Q: How does a nanobody grip a surface where greasy phenylalanines lie among acidic side chains that prefer water? That is the problem at this site on a DUF1871 domain-containing protein from Bacillaceae.

Target: MNSQEINLECVRLLNEWDPFSIGEGNYDTEIADILQAIHDVDLEDDLAASIQAIFEFSFEEKLPLEDCTAISHKLLSLKRNSSCSF

Starting nanobody: QVQLVESGGGLVQPGGSLRLSCAASGFTVRNANMYWVRQAPGKGPEWLSHMGRAGSRTKYTDSVKGRFTISRDNAKNTLYLQMNSLKPDDTAVYYCVAHRSPFDEREYWGQGTQVTVSS

The predicted pose of the binder on its target:
């Protein structure tokens, strides 16, 4: 997958995740921050902490770290699929 | 650089209205948590109002609820505070404050604008 395809899959995954059950399309700001964080970190625990901070900043509620870890694992798996092109 | 510049303060009679503006540069107000804070002479800062990222959540302290309205114009990158039914107790310097992103722990403060409510 190229970088654009990876970003699109990440967007789909994060919208489907919908951790506050408010519906797809309501996380554009948070998704943009997460896409930047994916480029900045390689470790699952670091990305999970970033996702938790991003959602707390927007929603003033801390997601369980284990939920953030689970989604981070999926996102980093998509990033690994792009490494051969870039 | 991040800057916040307040304007619209002045002298107003009790019962009057003012609209404060806060022009932001160096970040997008839509993506930030934005606040209005006031400080009266000899008192500590009072955090009056909060507008969350994307404008979906607004909060007010009890002393201004129903009289003050926080709003923003994303096209102008500007935050507003509409102040109605002003009282002498509202006399203070009013500050715009921002947390611009989840990855920047700094609070950014404007220089403030004076509001004086007096006969």
């Amino acid at each position: 997958m190229n970088s654009q395809e990876i970003n699109l899959e990440c967007v789909r995954l994060l919208n489907e995740w919908d951790p506050f059950s408010i519906g797809e399309g309501n996380y554009d700001t948070e998704i943009a921050d997460i896409l930047q964080a994916i480029h900045d970190v390689d470790l699952e625990d670091d990305l999970a902490a970033s996702i938790q901070a991003i959602f707390e900043f927007s929603f003033e509620e801390k997601l369980p770290l284990e939920d953030c870890t689970a989604i981070s694992h999926k996102l980093l798996s998509l990033k690994r699929n792009s490494s051969c092109s870039f | 650089q991040v800057q916040l510049v307040e304007s619209g303060g002045g002298l107003v009679q009790p019962g009057g209205s003012l609209r404060l503006s806060c022009a932001a540069s160096g970040f997008t107000v839509r993506n930030a948590n934005m606040y209005w804070v006031r400080q009266a002479p000899g008192k500590g800062p009072e955090w009056l109002s909060h507008m969350g990222r994307a404008g979906s959540r607004t909060k007010y302290t009890d002393s201004v609820k129903g009289r003050f309205t926080i709003s923003r114009d994303n096209a102008k990158n500007t935050l507003y505070l509409q102040m109605n039914s002003l009282k002498p107790d509202d006399t203070a310097v009013y500050y715009c404050v921002a947390h611009r992103s989840p990855f920047d722990e700094r609070e950014y403060w404007g220089q403030g604008t004076q509001v004086t409510v007096s006969s």

A: It starts with contacts from all three binding loops, CDR1 to CDR3. All structures and binding effects here are computed, not measured, and may be mistaken.

Q: Binder Asn33 in CDR1 and His99 in CDR3 rest against target Phe57, and Asn33 hydrogen-bonds to its backbone. Is N33V/H99N a gain, a loss or neutral?

A: Neutral, as predicted, so the start remains the running best. Both replacements touch Phe57. The hydrogen bond goes, perhaps offset by new CDR3 packing against target Asp33.

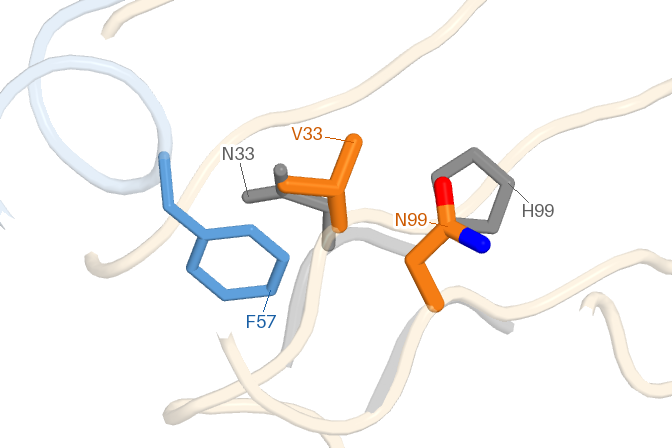
N33V/H99N beside target Phe57, with old side chains gray, new ones orange and target residues blue. In every panel, a dashed line is a polar contact in that particular model; the text follows the consensus of the predictions, so the two can differ.

Q: Binder Arg30 in CDR1 grazes target Thr29, while Phe103 in CDR3 meets target Ser50 and Ile54. What does R30K/F103M do?

A: It impairs predicted binding, and no reliable pose emerges. Flexible methionine may replace the ring poorly, though either mutation could be responsible.

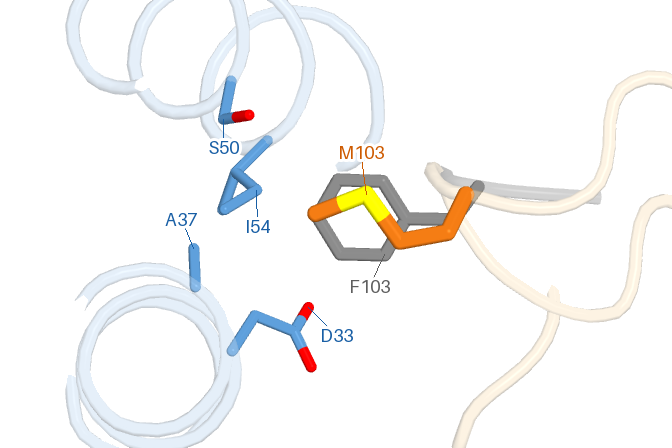
F103M with target Ser50 and Ile54.

Q: N33F/R57Y replaces Asn33, bonded to target Phe57, and CDR2's Arg57, lying against target Phe59. Better, worse or equivalent?

A: A worse binder in the model, with uncertain placement. Two added rings may crowd the target's phenylalanines.

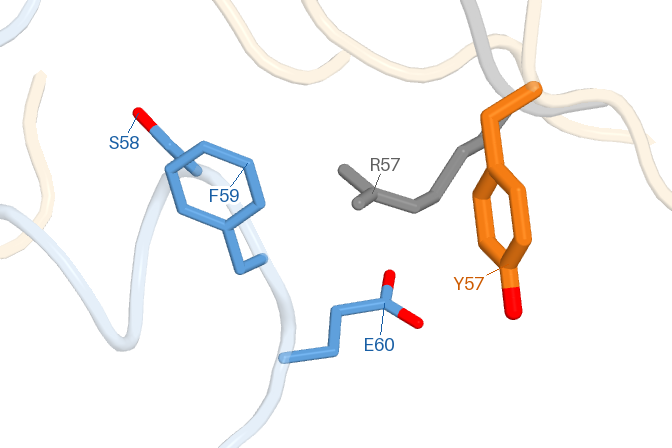
R57Y, overlaid on the earlier pose, with target Phe59 and Glu60.

Q: N33Q/H99G/E107N changes two partners of target Phe57, plus CDR3's Glu107, which lacks a stable contact. Gain, loss or neutral?

A: A predicted loss, without a dependable structure. Glycine may remove packing and loosen CDR3.

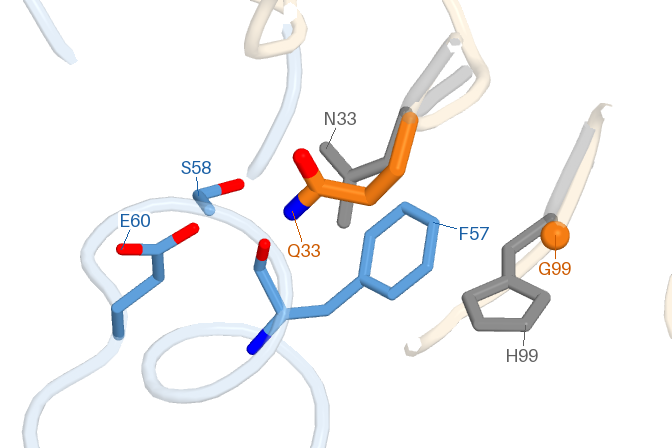
N33Q/H99G, overlaid on the earlier pose, with target Phe57.

Q: In CDR3, Ser101 brushes target Phe57, Pro102 meets target Ile54 and Phe57, and Phe103 also meets Ile54. How does S101A/P102V/F103I affect binding?

A: It is expected to weaken it, and the pose is unresolved. Proline's rigidity and phenylalanine's shape may matter beyond greasiness.

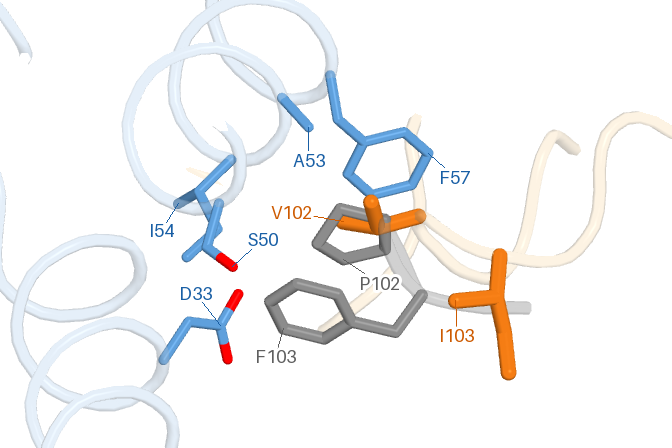
P102V/F103I with target Ile54 and Phe57.

Q: How does R30F/R57N/S101Y compare? Of these binder residues, only Arg57, against target Phe59, makes more than a glancing contact.

A: Worse, by prediction. There are no trustworthy contacts to explain why.

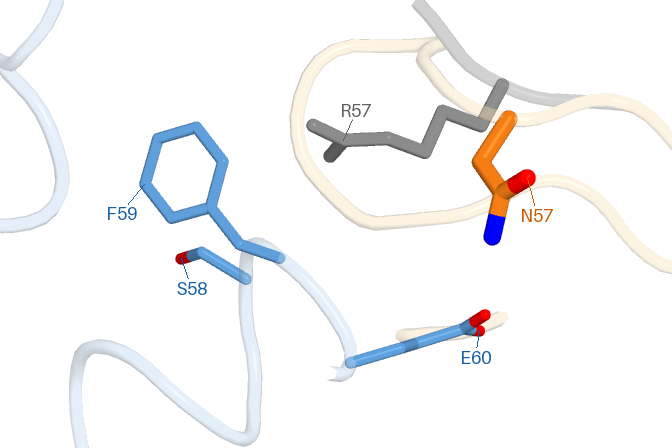
R57N, overlaid on the earlier pose, with target Phe59.

Q: H99N/P102E/F103Y alters the CDR3 residues covering target Phe57 and Ile54. Gain, loss or neutral?

A: A computed loss, with no settled pose. H99N is tolerated alongside N33V, so suspicion falls on the other two, particularly glutamate near an acidic surface.

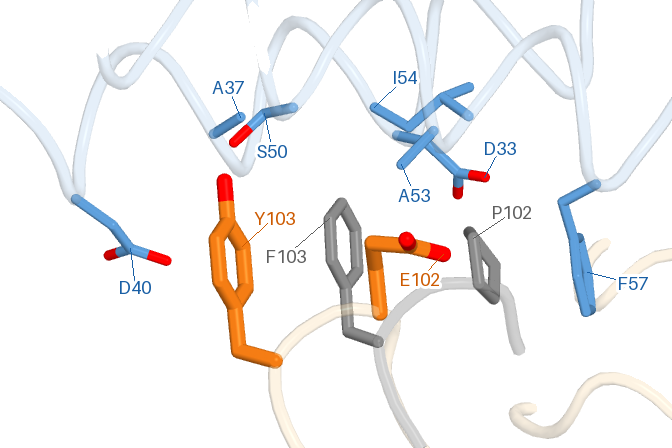
P102E/F103Y with target Asp33, Ile54 and Phe57.

Q: In CDR2, His50 hydrogen-bonds to target Glu60. Binder Arg53 salt-bridges to target Asp33, bonds to Ser58 and leans on Thr29 and Phe57. What does H50Y/R53K do?

A: It impairs modelled binding and leaves the placement unclear. Lysine keeps the charge but may miss arginine's branched hydrogen bonding; tyrosine could also contribute.

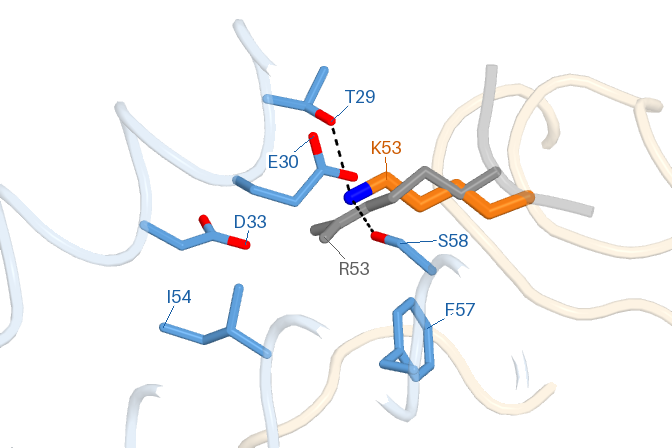
R53K with target Asp33, Phe57 and Ser58.

Q: R53Y/S101D replaces that same arginine and the serine skimming target Phe57. Better, worse or equivalent?

A: Predicted worse, with no convincing pose. Removing a positive charge and adding a negative one probably suits this acidic site badly.

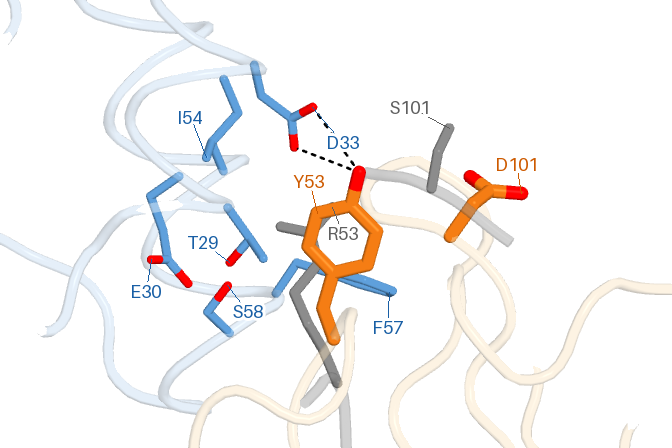
R53Y/S101D with target Glu30, Asp33 and Phe57.

Q: And R53W/S101W, at those same two positions beside target Phe57: gain, loss or neutral?

A: A modelled loss, again without reliable contacts. Tryptophan cannot form the salt bridge, and two may be too bulky.

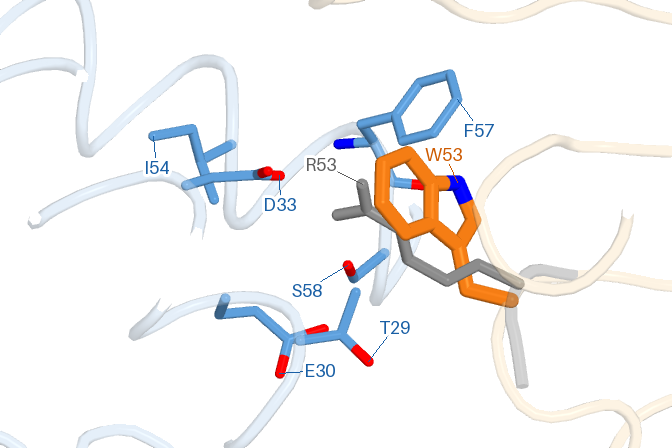
R53W, overlaid on the earlier pose, with target Asp33 and Phe57.

Q: CDR2's Lys59 pairs with target Glu60, and binder Ser101 grazes target Phe57. What does K59Y/S101N do?

A: It leaves predicted binding about unchanged. Tyr59 has no lasting contact, while Asn101 still grazes Phe57, suggesting that this salt bridge is dispensable.

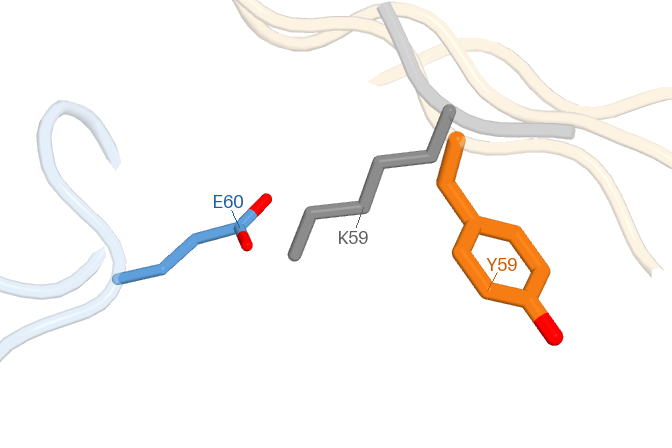
K59Y with target Glu60.

Q: R30E/H50R changes the residue brushing target Thr29 and the one hydrogen-bonded to target Glu60. How does it compare?

A: Roughly equivalent in the model, so the start is still the running best. Binder Arg50 salt-bridges to Glu60 and bonds to target Phe57's backbone, while binder Glu30 holds nothing. The added acid might cancel a benefit.

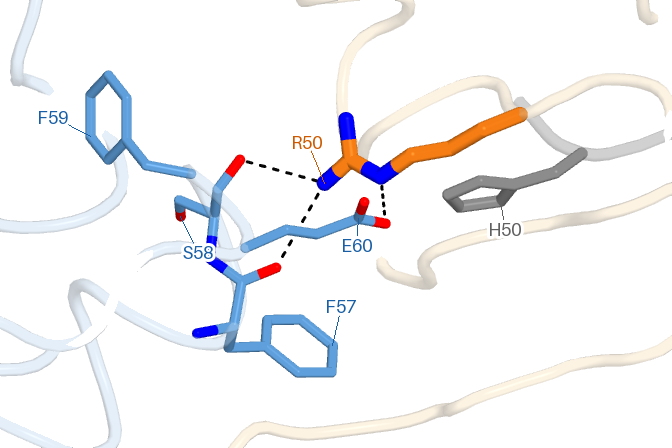
H50R with target Phe57 and Glu60.

Q: Gly52 and Ala54 in CDR2 make no consistent contact. Is G52R/A54S a gain, a loss or neutral?

A: A large predicted gain, and the new running best. Arg52 pairs with target Glu60 and bonds to Phe57's backbone; Ser54 bonds to target Ser58's backbone. Binder Arg53 and Arg57 gain salt bridges to target Glu30 and Glu61, respectively. Together, the mutations probably fill unused space while sparing existing anchors.

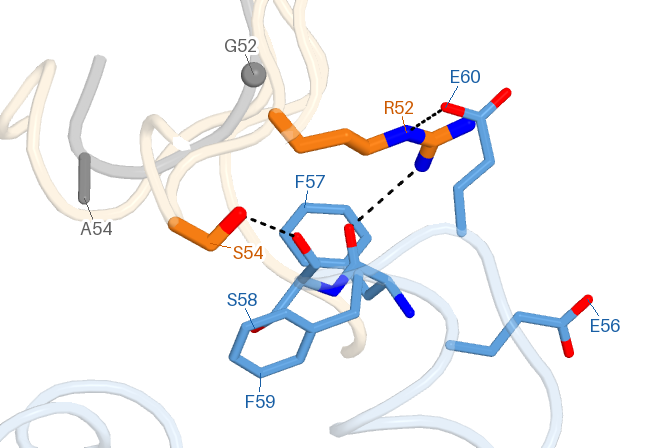
G52R/A54S with target Phe57, Ser58 and Glu60.

Q: What does R52G/H99R do, removing that partner of target Glu60 and replacing the histidine against target Phe57?

A: It greatly impairs predicted binding. Binder Arg99 keeps the Phe57 contact, but Gly52 only skims target Ser58, and binder Ser54 loses its backbone bond. Net charge is essentially preserved, so placement seems to matter.

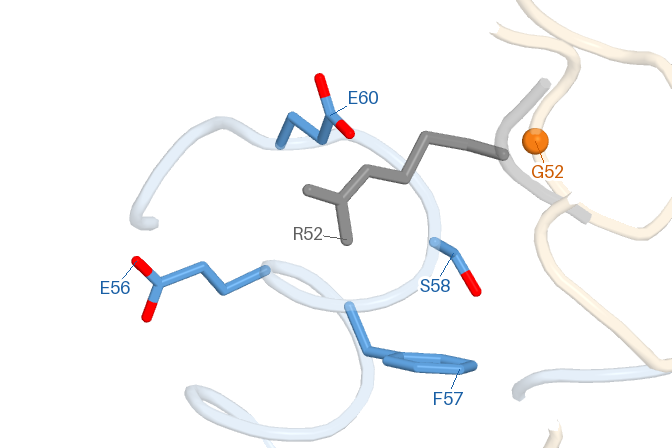
R52G with target Phe57, Ser58 and Glu60.

Q: N33H/R52G/H99Q replaces two residues bonded to target Phe57's backbone and one resting against it. Better, worse or equivalent?

A: Far worse, by computation, with no credible pose. This fits an important role for binder Arg52, without isolating it.

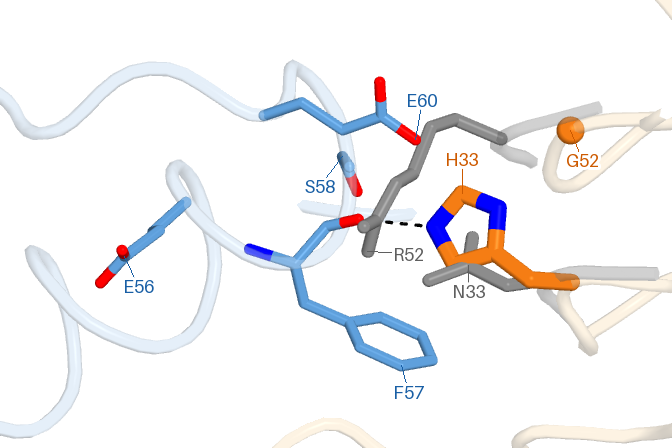
R52G/N33H with target Phe57 and Glu60.

Q: In CDR2, Arg53 now bridges target Glu30 and Asp33, Ser54 bonds to target Ser58, and Ser56 grazes target Phe59. Is R53N/S54M/S56V a gain, a loss or neutral?

A: A large predicted loss, with the geometry in doubt. Giving up salt bridges and a bonding hydroxyl is a plausible cause.

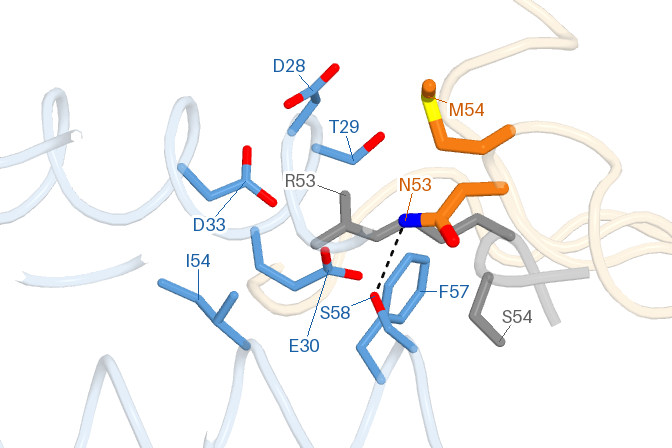
R53N/S54M with target Glu30, Asp33 and Ser58.

Q: R53Q/F103Y changes that bridging arginine and the ring now against target Asp33 and Ile54. What happens to binding?

A: It is predicted to fall sharply, and no pose is dependable. Neutral glutamine probably cannot satisfy the acids, though tyrosine's hydroxyl may also interfere.

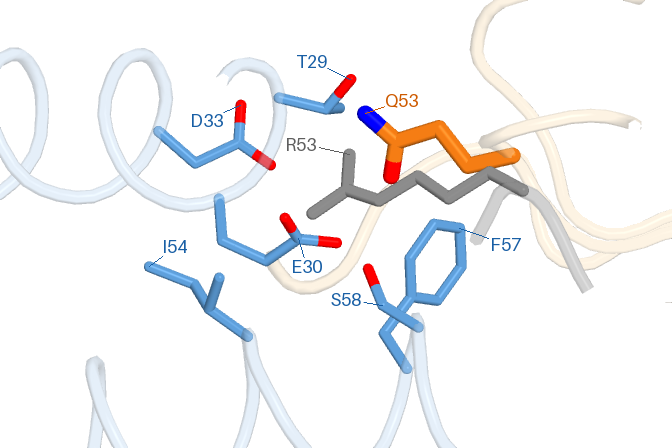
R53Q with target Glu30 and Asp33.

Q: R30D/R52N/S54R replaces a faint contact with target Thr29 and the partners of target Glu60 and Ser58. How does it compare?

A: A worse binder, as modelled. Asp30 makes no stable contact, and Asn52 bonds to target Ser58's backbone but forms no salt bridge. Arg54 reaches target Asn26 and Glu30, while binder Arg53 loses its Glu30 bridge. The new arginine may merely displace its neighbor.

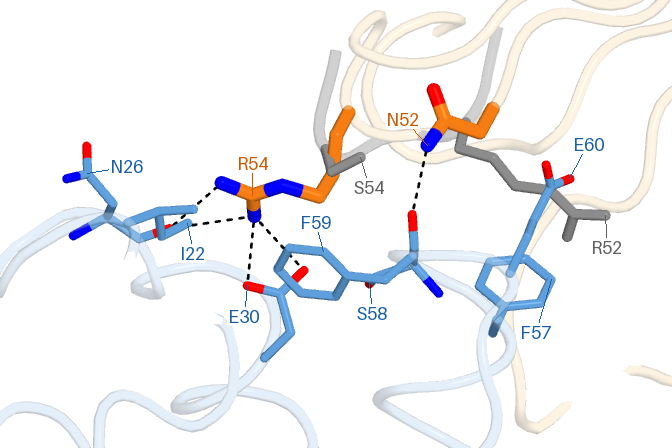
S54R/R52N with target Asn26, Glu30 and Glu60.

Q: Binder Arg30 and Ser56 lightly touch target Thr29 and Phe59, and Ser54 holds target Ser58's backbone. Is R30S/S54Q/S56K a gain, a loss or neutral?

A: A predicted gain, and it becomes the running best. Lys56 bonds to target Asn26's backbone, pairs with Glu30 and lies along Ser58 and Phe59. Binder Gln54 meets target Thr29, and Ser30 has no regular partner. Binder Arg53 keeps both salt bridges, so lysine plausibly adds to the network, though its share is not isolated.

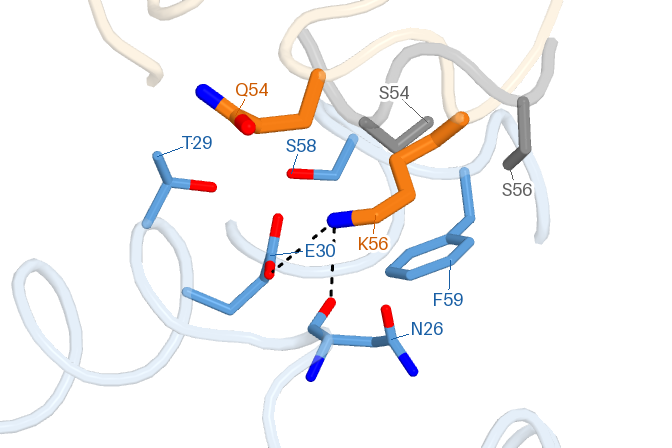
S56K/S54Q with target Asn26, Thr29 and Glu30.

Q: Which design is best overall?

A: The one carrying R30S/G52R/A54Q/S56K. It is predicted to bind far better than the start, with moderate confidence in its interface.

Final sequence: QVQLVESGGGLVQPGGSLRLSCAASGFTVSNANMYWVRQAPGKGPEWLSHMRRQGKRTKYTDSVKGRFTISRDNAKNTLYLQMNSLKPDDTAVYYCVAHRSPFDEREYWGQGTQVTVSS

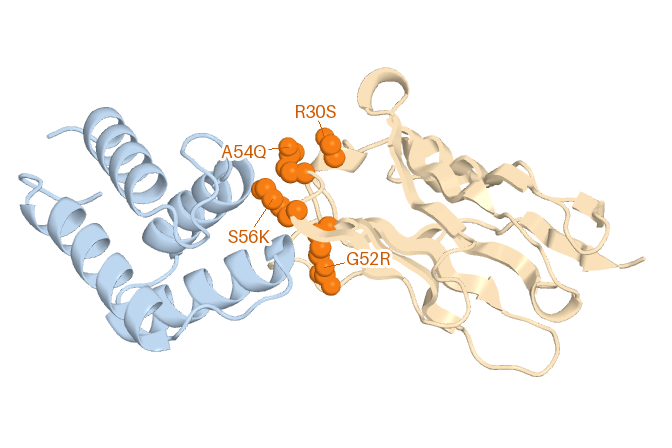
The final complex, with the target pale blue, the binder pale orange and side chains differing from the start as orange spheres.

Q: What does this target want from a binder?

A: The predictions favor long, positive CDR2 side chains that reach acids and also donate hydrogen bonds: Arg52 for target Glu60, Arg53 for target Glu30 and Asp33, Lys56 for target Glu30, and Arg57 for target Glu61. Binder Asn33, His99, Pro102 and Phe103 supply a compact amide and rings over target Phe57 and Ile54. Binder positions 30, 54 and 59 appear more adaptable.

They disfavor replacing Arg52 or Arg53, reshaping Pro102 and Phe103, or putting large aromatics at position 101. Since every step combines mutations, these single-position preferences remain inferences.